# Nanobody variants against a Bradyrhizobium DUF6894 domain-containing protein

Target sequence: MPRYFFNIHSAEPSTDDTGEDLPDDEAAWHDATVFAAEVLKDIDGRFRPGQEWSLEVTDEAGKLIFCINIRGAPRAERADRQKEEGRFT

Starting nanobody, numbered sequentially along the chain: QVQLQESGGGLVQAGGSLRLSCAASGRTFMILHIGWFRQAPGKEREFVATISMIDGSKYYTDSVKGRFTISRDNAKNTVYLQMNSLKPDDTAVYYCAARVRADSDVMEPDGYDYWGQGTQVTVSS

The predicted pose of the binder on its target:
């Protein structure tokens, strides 16, 4: 079974040195999405707009398989987007 | 599917220091918090300290604030409890525990799914 490593990138990074043997990438994606949901629930009240964290899943060689990025985006600046959209003429 | 191993307990004089370690193995990526609980003879298990494995947030019970420090090693799935200015009242079996679901208060033992076997801390007067 392939081995997958689940790394958190945030203000306090968490490196997975153990890994987990899973049948395939689909199983690893499932575990990643379930874990990301628990993380988001756990950090409620401490996770603020303008902050971000990510969950990166790699194989044994360190190759990135997929990534889940969660960002609390501040309100977009409408004026800047209007200027760029006006250039589509 | 998480295993926890405590170490570092022992006998120490009042005013002394000890450092406890909790090493996690198994499906460690799913751990949200690793915490310490303690139980003195004839008493209920009580919360001591916990640290988020996600963002490093720390919580302490009032009686240990300023004396105990919880910390973690990002690369090795190990959590430490530095215990300074120890008092006879700190005598207990110390358990580390891992929380993998965000369903309850981080200070509640019922919210922790995996437990170590405990390490004895004895503080002599």
């Amino acid at each position: 079974m392939p081995r997958y490593f689940f790394n958190i990138h945030s203000a306090e990074p968490s490196t997975d040195d153990t890994g987990e043997d899973l049948p395939d990438d689909e199983a690893a994606w499932h575990d990643a999405t379930v874990f990301a949901a628990e993380v988001l629930k756990d950090i409620d009240g401490r996770f603020r707009p303008g902050q971000e964290w990510s969950l990166e899943v790699t194989d044994e060689a360190g190759k990135l398989i997929f990534c889940i990025n969660i960002r609390g985006a501040p309100r977009a600046e409408r004026a800047d987007r209007q200027k760029e959209e006006g250039r589509f003429t | 599917q998480v295993q926890l191993q405590e170490s570092g307990g022992g006998l120490v004089q009042a005013g002394g220091s000890l450092r406890l370690s909790c090493a996690a193995s198994g499906r460690t990526f799913m751990i949200l918090h690793i915490g310490w609980f303690r139980q003195a003879p004839g008493k209920e298990r009580e919360f001591v300290a916990t640290i988020s494995m996600i963002d490093g947030s720390k919580y302490y019970t009032d009686s240990v604030k300023g004396r105990f420090t919880i910390s973690r090693d990002n690369a090795k799935n190990t959590v430490y409890l530095q215990m300074n200015s120890l008092k006879p009242d700190d005598t207990a079996v110390y358990y580390c525990a891992a929380r993998v679901r965000a369903d309850s208060d981080v200070m509640e033992p019922d919210g922790y799914d995996y437990w170590g076997q405990g390490t004895q801390v004895t503080v002599s007067s």

All structures and binding outcomes described here were computed, and none was measured.

## M30→F

Relative to the starting design, the first template (the best design so far), M30→F in CDR1 did not appreciably alter the predicted association. Methionine had grazed target F35, whereas phenylalanine packed against both F6 and F35. Binder R72 and N74 meanwhile lost their hydrogen bonds to the target backbone, possibly offsetting the added packing. The edit was not retained.

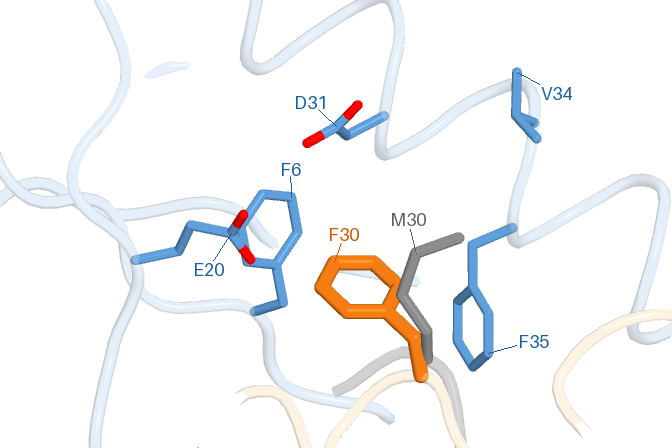
M30→F near target F6, E20, D31, V34 and F35, with the old side chain gray, the new one orange and target residues blue. In every panel, a dashed line is a polar contact in that particular model; the discussion ignores those that don't recur across predictions.

## G26→P + S57→N + R101→T

When G26→P + S57→N + R101→T was introduced, the modelled complex was weaker. In CDR2, N57 still lay against target R46 but lacked the serine's hydrogen bond. CDR1 position 26 remained marginal, and T101 in CDR3 made closer contact with target E38. No single cause could be identified, and the template stood.

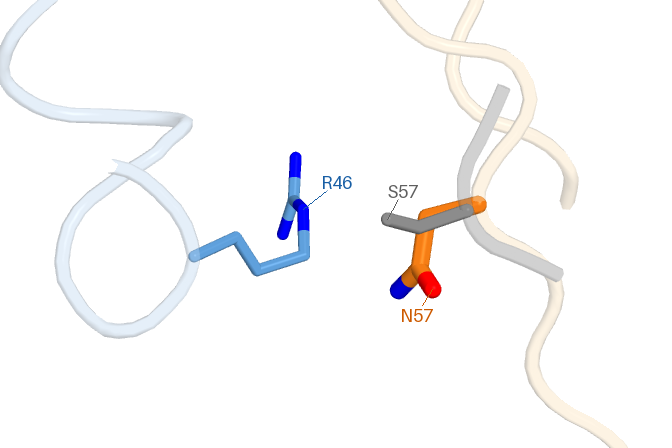
S57→N beside target R46.

## D103→G + M107→P

D103→G + M107→P in CDR3 was expected to leave affinity about intact. Removing the aspartate eliminated both a salt bridge to target K41 and a repulsive approach to E38, effects that may have cancelled. Position 107 made no stable contact either way, and binder R99 lost its salt bridge to target D42 at no evident net cost. Neither edit was kept.

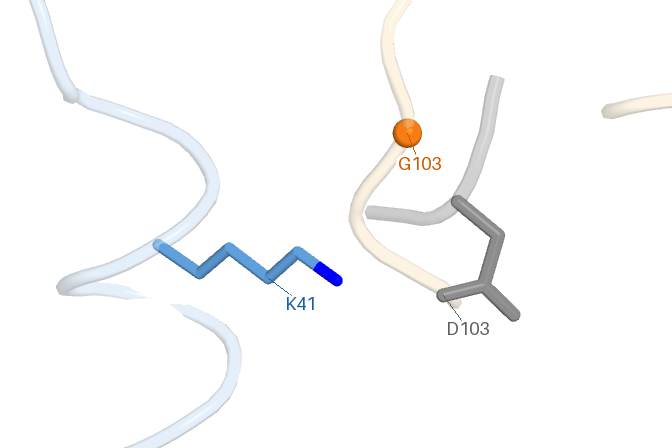
D103→G beside target K41.

## T28→I + G56→A

Relative to the template, T28→I + G56→A weakened the predicted association. In CDR1, I28 lost the threonine's faint contact with target D16 and T18, while A56 in CDR2 packed against target E12. Hydrogen bonds to the target's E12–P13 backbone passed from binder R72 and N74 to K76, and binder I54 left target F35. These mixed changes did not clearly explain the decline, and the pair was dropped.

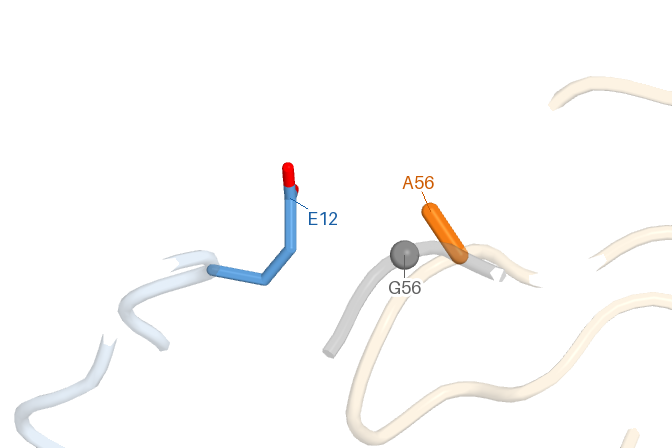
G56→A beside target E12.

## M53→S

When M53→S was introduced in CDR2, the predicted complex was far weaker, and no binding mode could be assigned reliably. The methionine had only brushed target S14, so its contacts did not account for the loss. It may instead have supported the binder's loop conformation, and it stayed in the template.

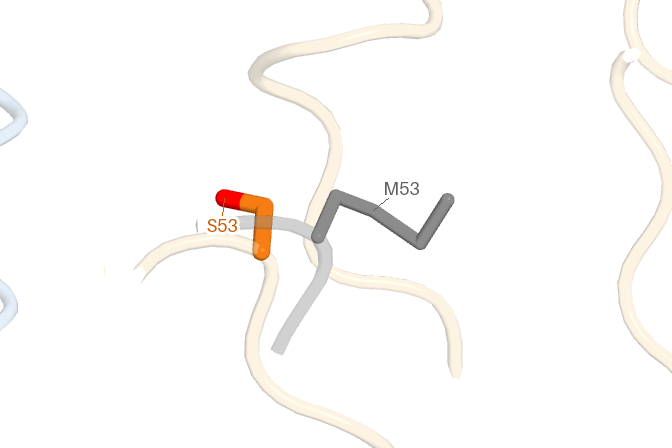
M53→S overlaid on the template's pose, with no target residue near enough to draw.

## G26→A + F29→L + D55→I

G26→A + F29→L + D55→I was expected to lower affinity sharply, and the variant could not be placed with confidence. In the template, F29 of CDR1 had packed against target F6 and F35, and D55 of CDR2 had formed a salt bridge with target R46. Isoleucine cannot pair with that charge, a plausible but unisolated contributor. All three edits were discarded.

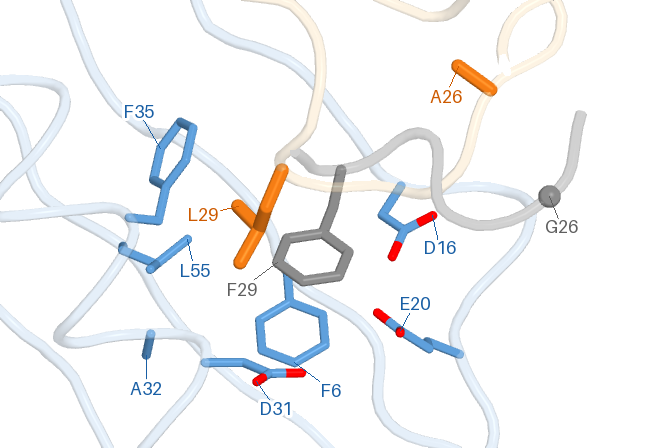
F29→L and G26→A with target F6, D16, E20, D31, A32, F35 and L55.

## F29→Q

Relative to the template, F29→Q strengthened the predicted association. Glutamine gave up the ring's contact with target F35 but packed against F6 and D16, hydrogen-bonding to the backbone of F6 and to both backbone and side chain of S14. Its amide can donate and accept hydrogen bonds, which probably suited this junction of strand and loop. The pose shifted, bringing binder M30 onto target F6 and taking binder I54 off target F35 and I43. This variant became the template.

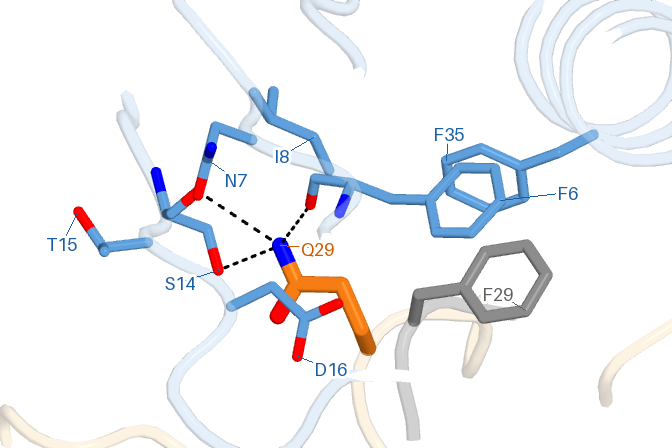
F29→Q with target F6, N7, I8, S14, T15, D16 and F35.

## R27→Y + K58→T + E108→T

When R27→Y + K58→T + E108→T was introduced, the modelled complex was tighter. In CDR1, arginine had formed salt bridges with target E20 and D31. Tyrosine instead lay along the target loop at D16, T18, G19 and E20, and hydrogen-bonded to D16. Positions 58 (CDR2) and 108 (CDR3) had no persistent target contact before or after, making the tyrosine's broad coverage the likeliest, though unisolated, source of the gain. All three edits were carried forward.

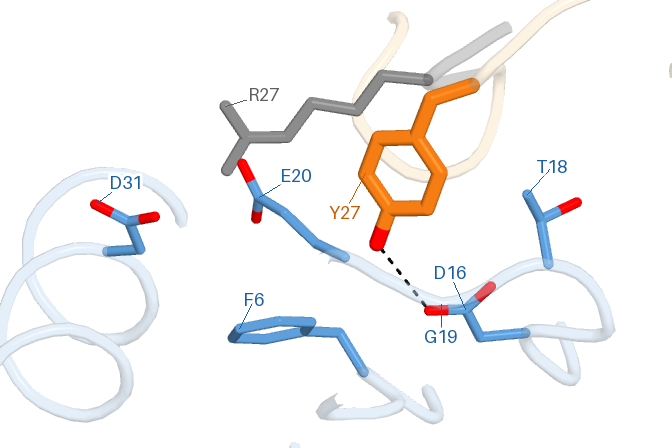
R27→Y with target F6, D16, T18, G19, E20 and D31.

## Y27→R + Q29→F + M30→S

Y27→R + Q29→F + M30→S was expected to lower affinity. R27 recovered its salt bridges and F29 packed broadly, but their predecessors' hydrogen bonds to target F6, S14 and D16 were gone. The small S30 scarcely reached target F35, whereas methionine had engaged both F6 and F35. The template was unchanged.

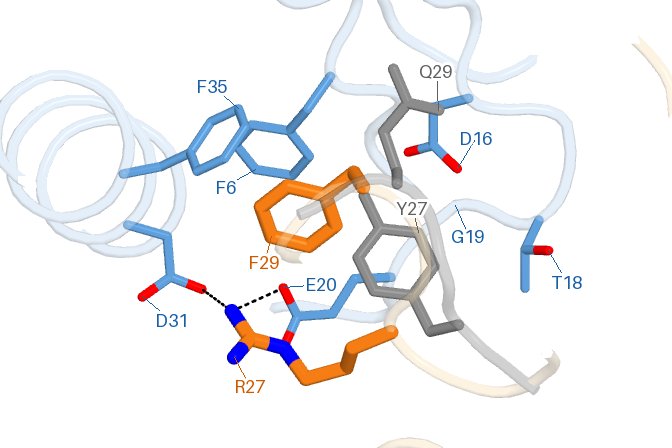
Q29→F and Y27→R with target F6, D16, T18, G19, E20, D31 and F35.

## Y27→N + L32→K + V100→H

Relative to the template, Y27→N + L32→K + V100→H greatly weakened the predicted association, leaving no dependable pose. Asparagine was probably too short to cover the loop as tyrosine had. Lysine placed a charge where L32 of CDR1 had rested on the target helix at E38, V39 and D42, while V100 in CDR3 had been peripheral. The effects could not be separated, and none of the edits was kept.

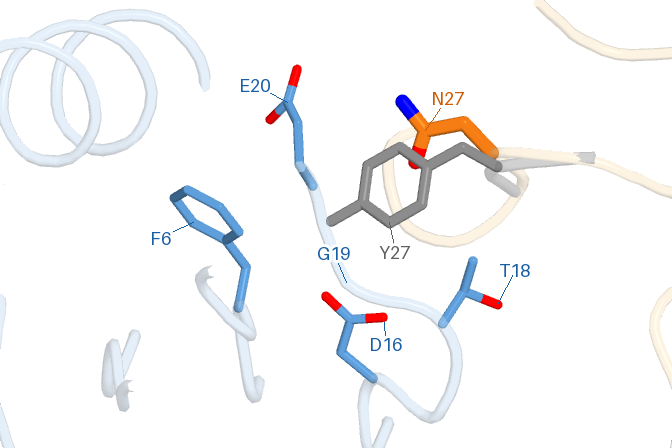
Y27→N overlaid on the template's pose, with target F6, D16, T18, G19 and E20.

## Y27→R + Q29→F

When Y27→R + Q29→F was introduced, the modelled complex was weaker. Salt bridges from R27 and packing by F29 again replaced the hydrogen bonds to target F6, S14 and D16, and binder M30 lost contact with target F6. The earlier decline therefore did not require M30→S. The template kept Y27 and Q29.

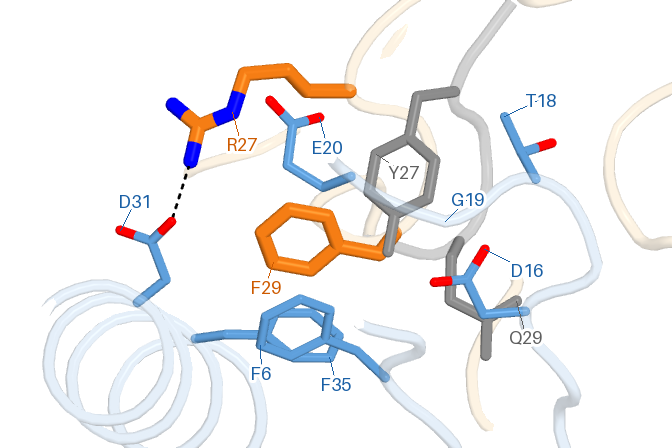
Q29→F and Y27→R with target F6, D16, T18, G19, E20, D31 and F35.

## M30→F + S57→Y

M30→F + S57→Y was expected to raise affinity. F30 preserved the methionine's contacts with target F6 and F35 and added D31. Y57 packed against target R46 without the serine's hydrogen bond, so that bond was evidently dispensable, perhaps because an aromatic ring can lie favorably against arginine. Since M30→F alone had been neutral in the starting design, the gain could reflect Y57, the remodelled CDR1 surrounding F30, or both. The pair entered the template.

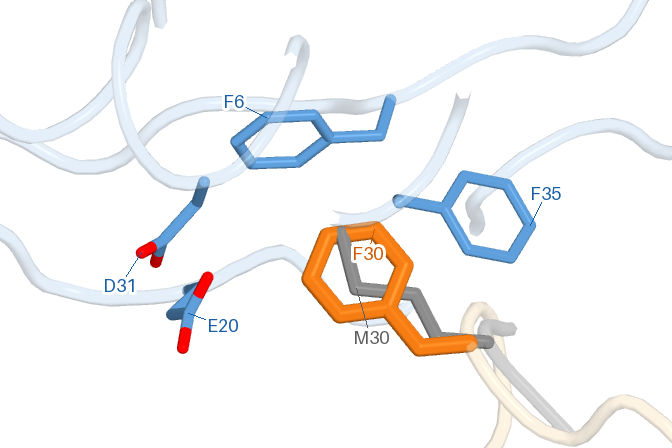
M30→F with target F6, E20, D31 and F35.

## D55→N + R99→V

Relative to the template, D55→N + R99→V severely weakened the predicted association, and no convincing pose emerged. The edits removed the charges behind two salt bridges, binder D55 to target R46 and binder R99 (CDR3) to target D42. The R99 bridge had lapsed harmlessly before, which pointed tentatively to D55, although neither edit was tested alone. Both were rejected.

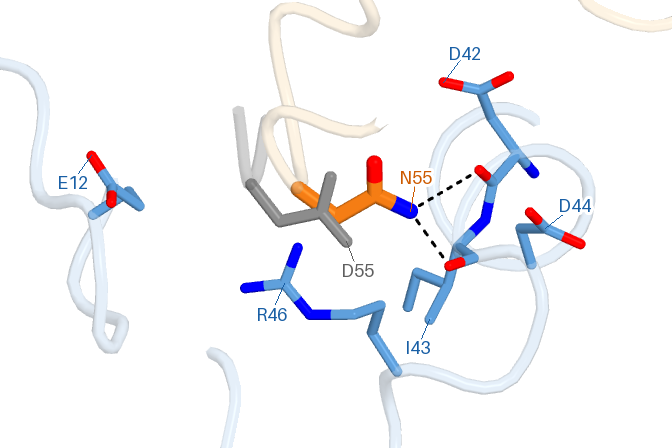
D55→N with target E12, D42, I43, D44 and R46.

## L32→A

When L32→A was introduced, the predicted complex was much weaker. Leucine had packed against target E38, V39 and D42, whereas alanine lost V39 and only skimmed the other two. Binder R99 switched its salt bridge from target D42 to E38, and binder S52 gained a hydrogen bond to D42. These adjustments apparently could not replace nonpolar bulk against the helix, and L32 was retained.

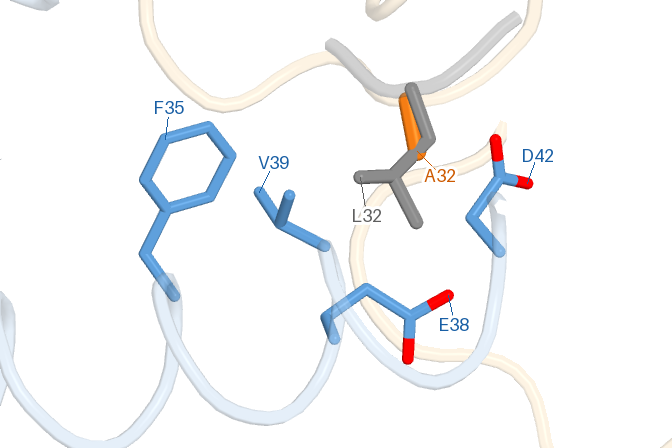
L32→A with target F35, E38, V39 and D42.

## Q29→F + F30→M

Q29→F + F30→M was expected to lower affinity substantially. F29 took over the contacts that F30 had made with target F6, D31 and F35, leaving M30 with F35 alone. The glutamine's hydrogen bonds vanished, and binder Y27 withdrew from target D16 and T18, bonding to D31 instead. This suggested that Q29 and F30 also helped to position Y27. The template stood.

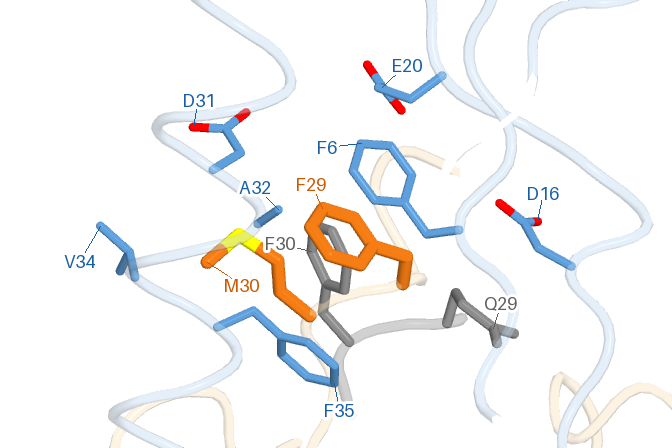
Q29→F and F30→M with target F6, D16, E20, D31, A32, V34 and F35.

## H33→N

Relative to the template, H33→N in CDR1 markedly weakened the predicted association. Histidine had hydrogen-bonded to target D42, which the shorter asparagine hardly reached. Neighboring binder L32 also lost its packing on target E38 and V39, so the histidine may have helped seat CDR1 on the helix. The edit was not adopted.

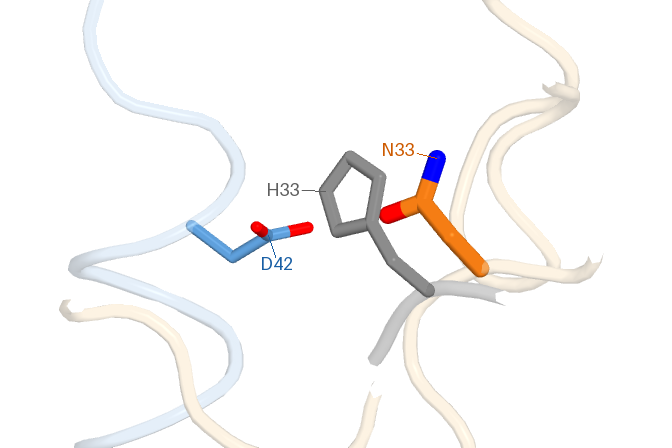
H33→N beside target D42.

## Final design and target preferences

The best design carried R27→Y + F29→Q + M30→F + S57→Y + K58→T + E108→T. It was predicted to bind far better than the starting nanobody, with a confidently modelled interface.

Final sequence: QVQLQESGGGLVQAGGSLRLSCAASGYTQFILHIGWFRQAPGKEREFVATISMIDGYTYYTDSVKGRFTISRDNAKNTVYLQMNSLKPDDTAVYYCAARVRADSDVMTPDGYDYWGQGTQVTVSS

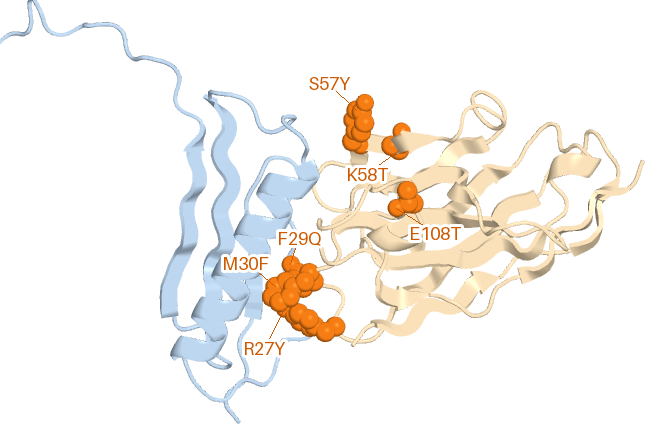
The whole final complex, with the target pale blue, the binder pale orange and side chains that differ from the start as orange spheres.

The predictions favored an interface carried largely by binder CDR1: tyrosine at 27 along the target's D16–E20 loop, glutamine at 29 bonding to target F6 and S14, leucine at 32 against the helix around target V39, and histidine at 33 reaching target D42. Phenylalanine at 30 fitted against target F6 and F35, although its separate benefit was not established.

In CDR2, they favored keeping M53 and, on evidence from combined edits, an acidic residue at 55 and tyrosine at 57, both facing target R46. In CDR3, R99 paired with target D42 and A102 met the same helix, while D103 and M107 tolerated joint replacement in the starting design.

The predictions argued against shortening binder residues 32, 33 or 53, and against combinations that removed the charge at 55. They also disfavored trading the hydrogen bonds of Y27 and Q29 for arginine salt bridges and phenylalanine packing, even on this acidic target surface.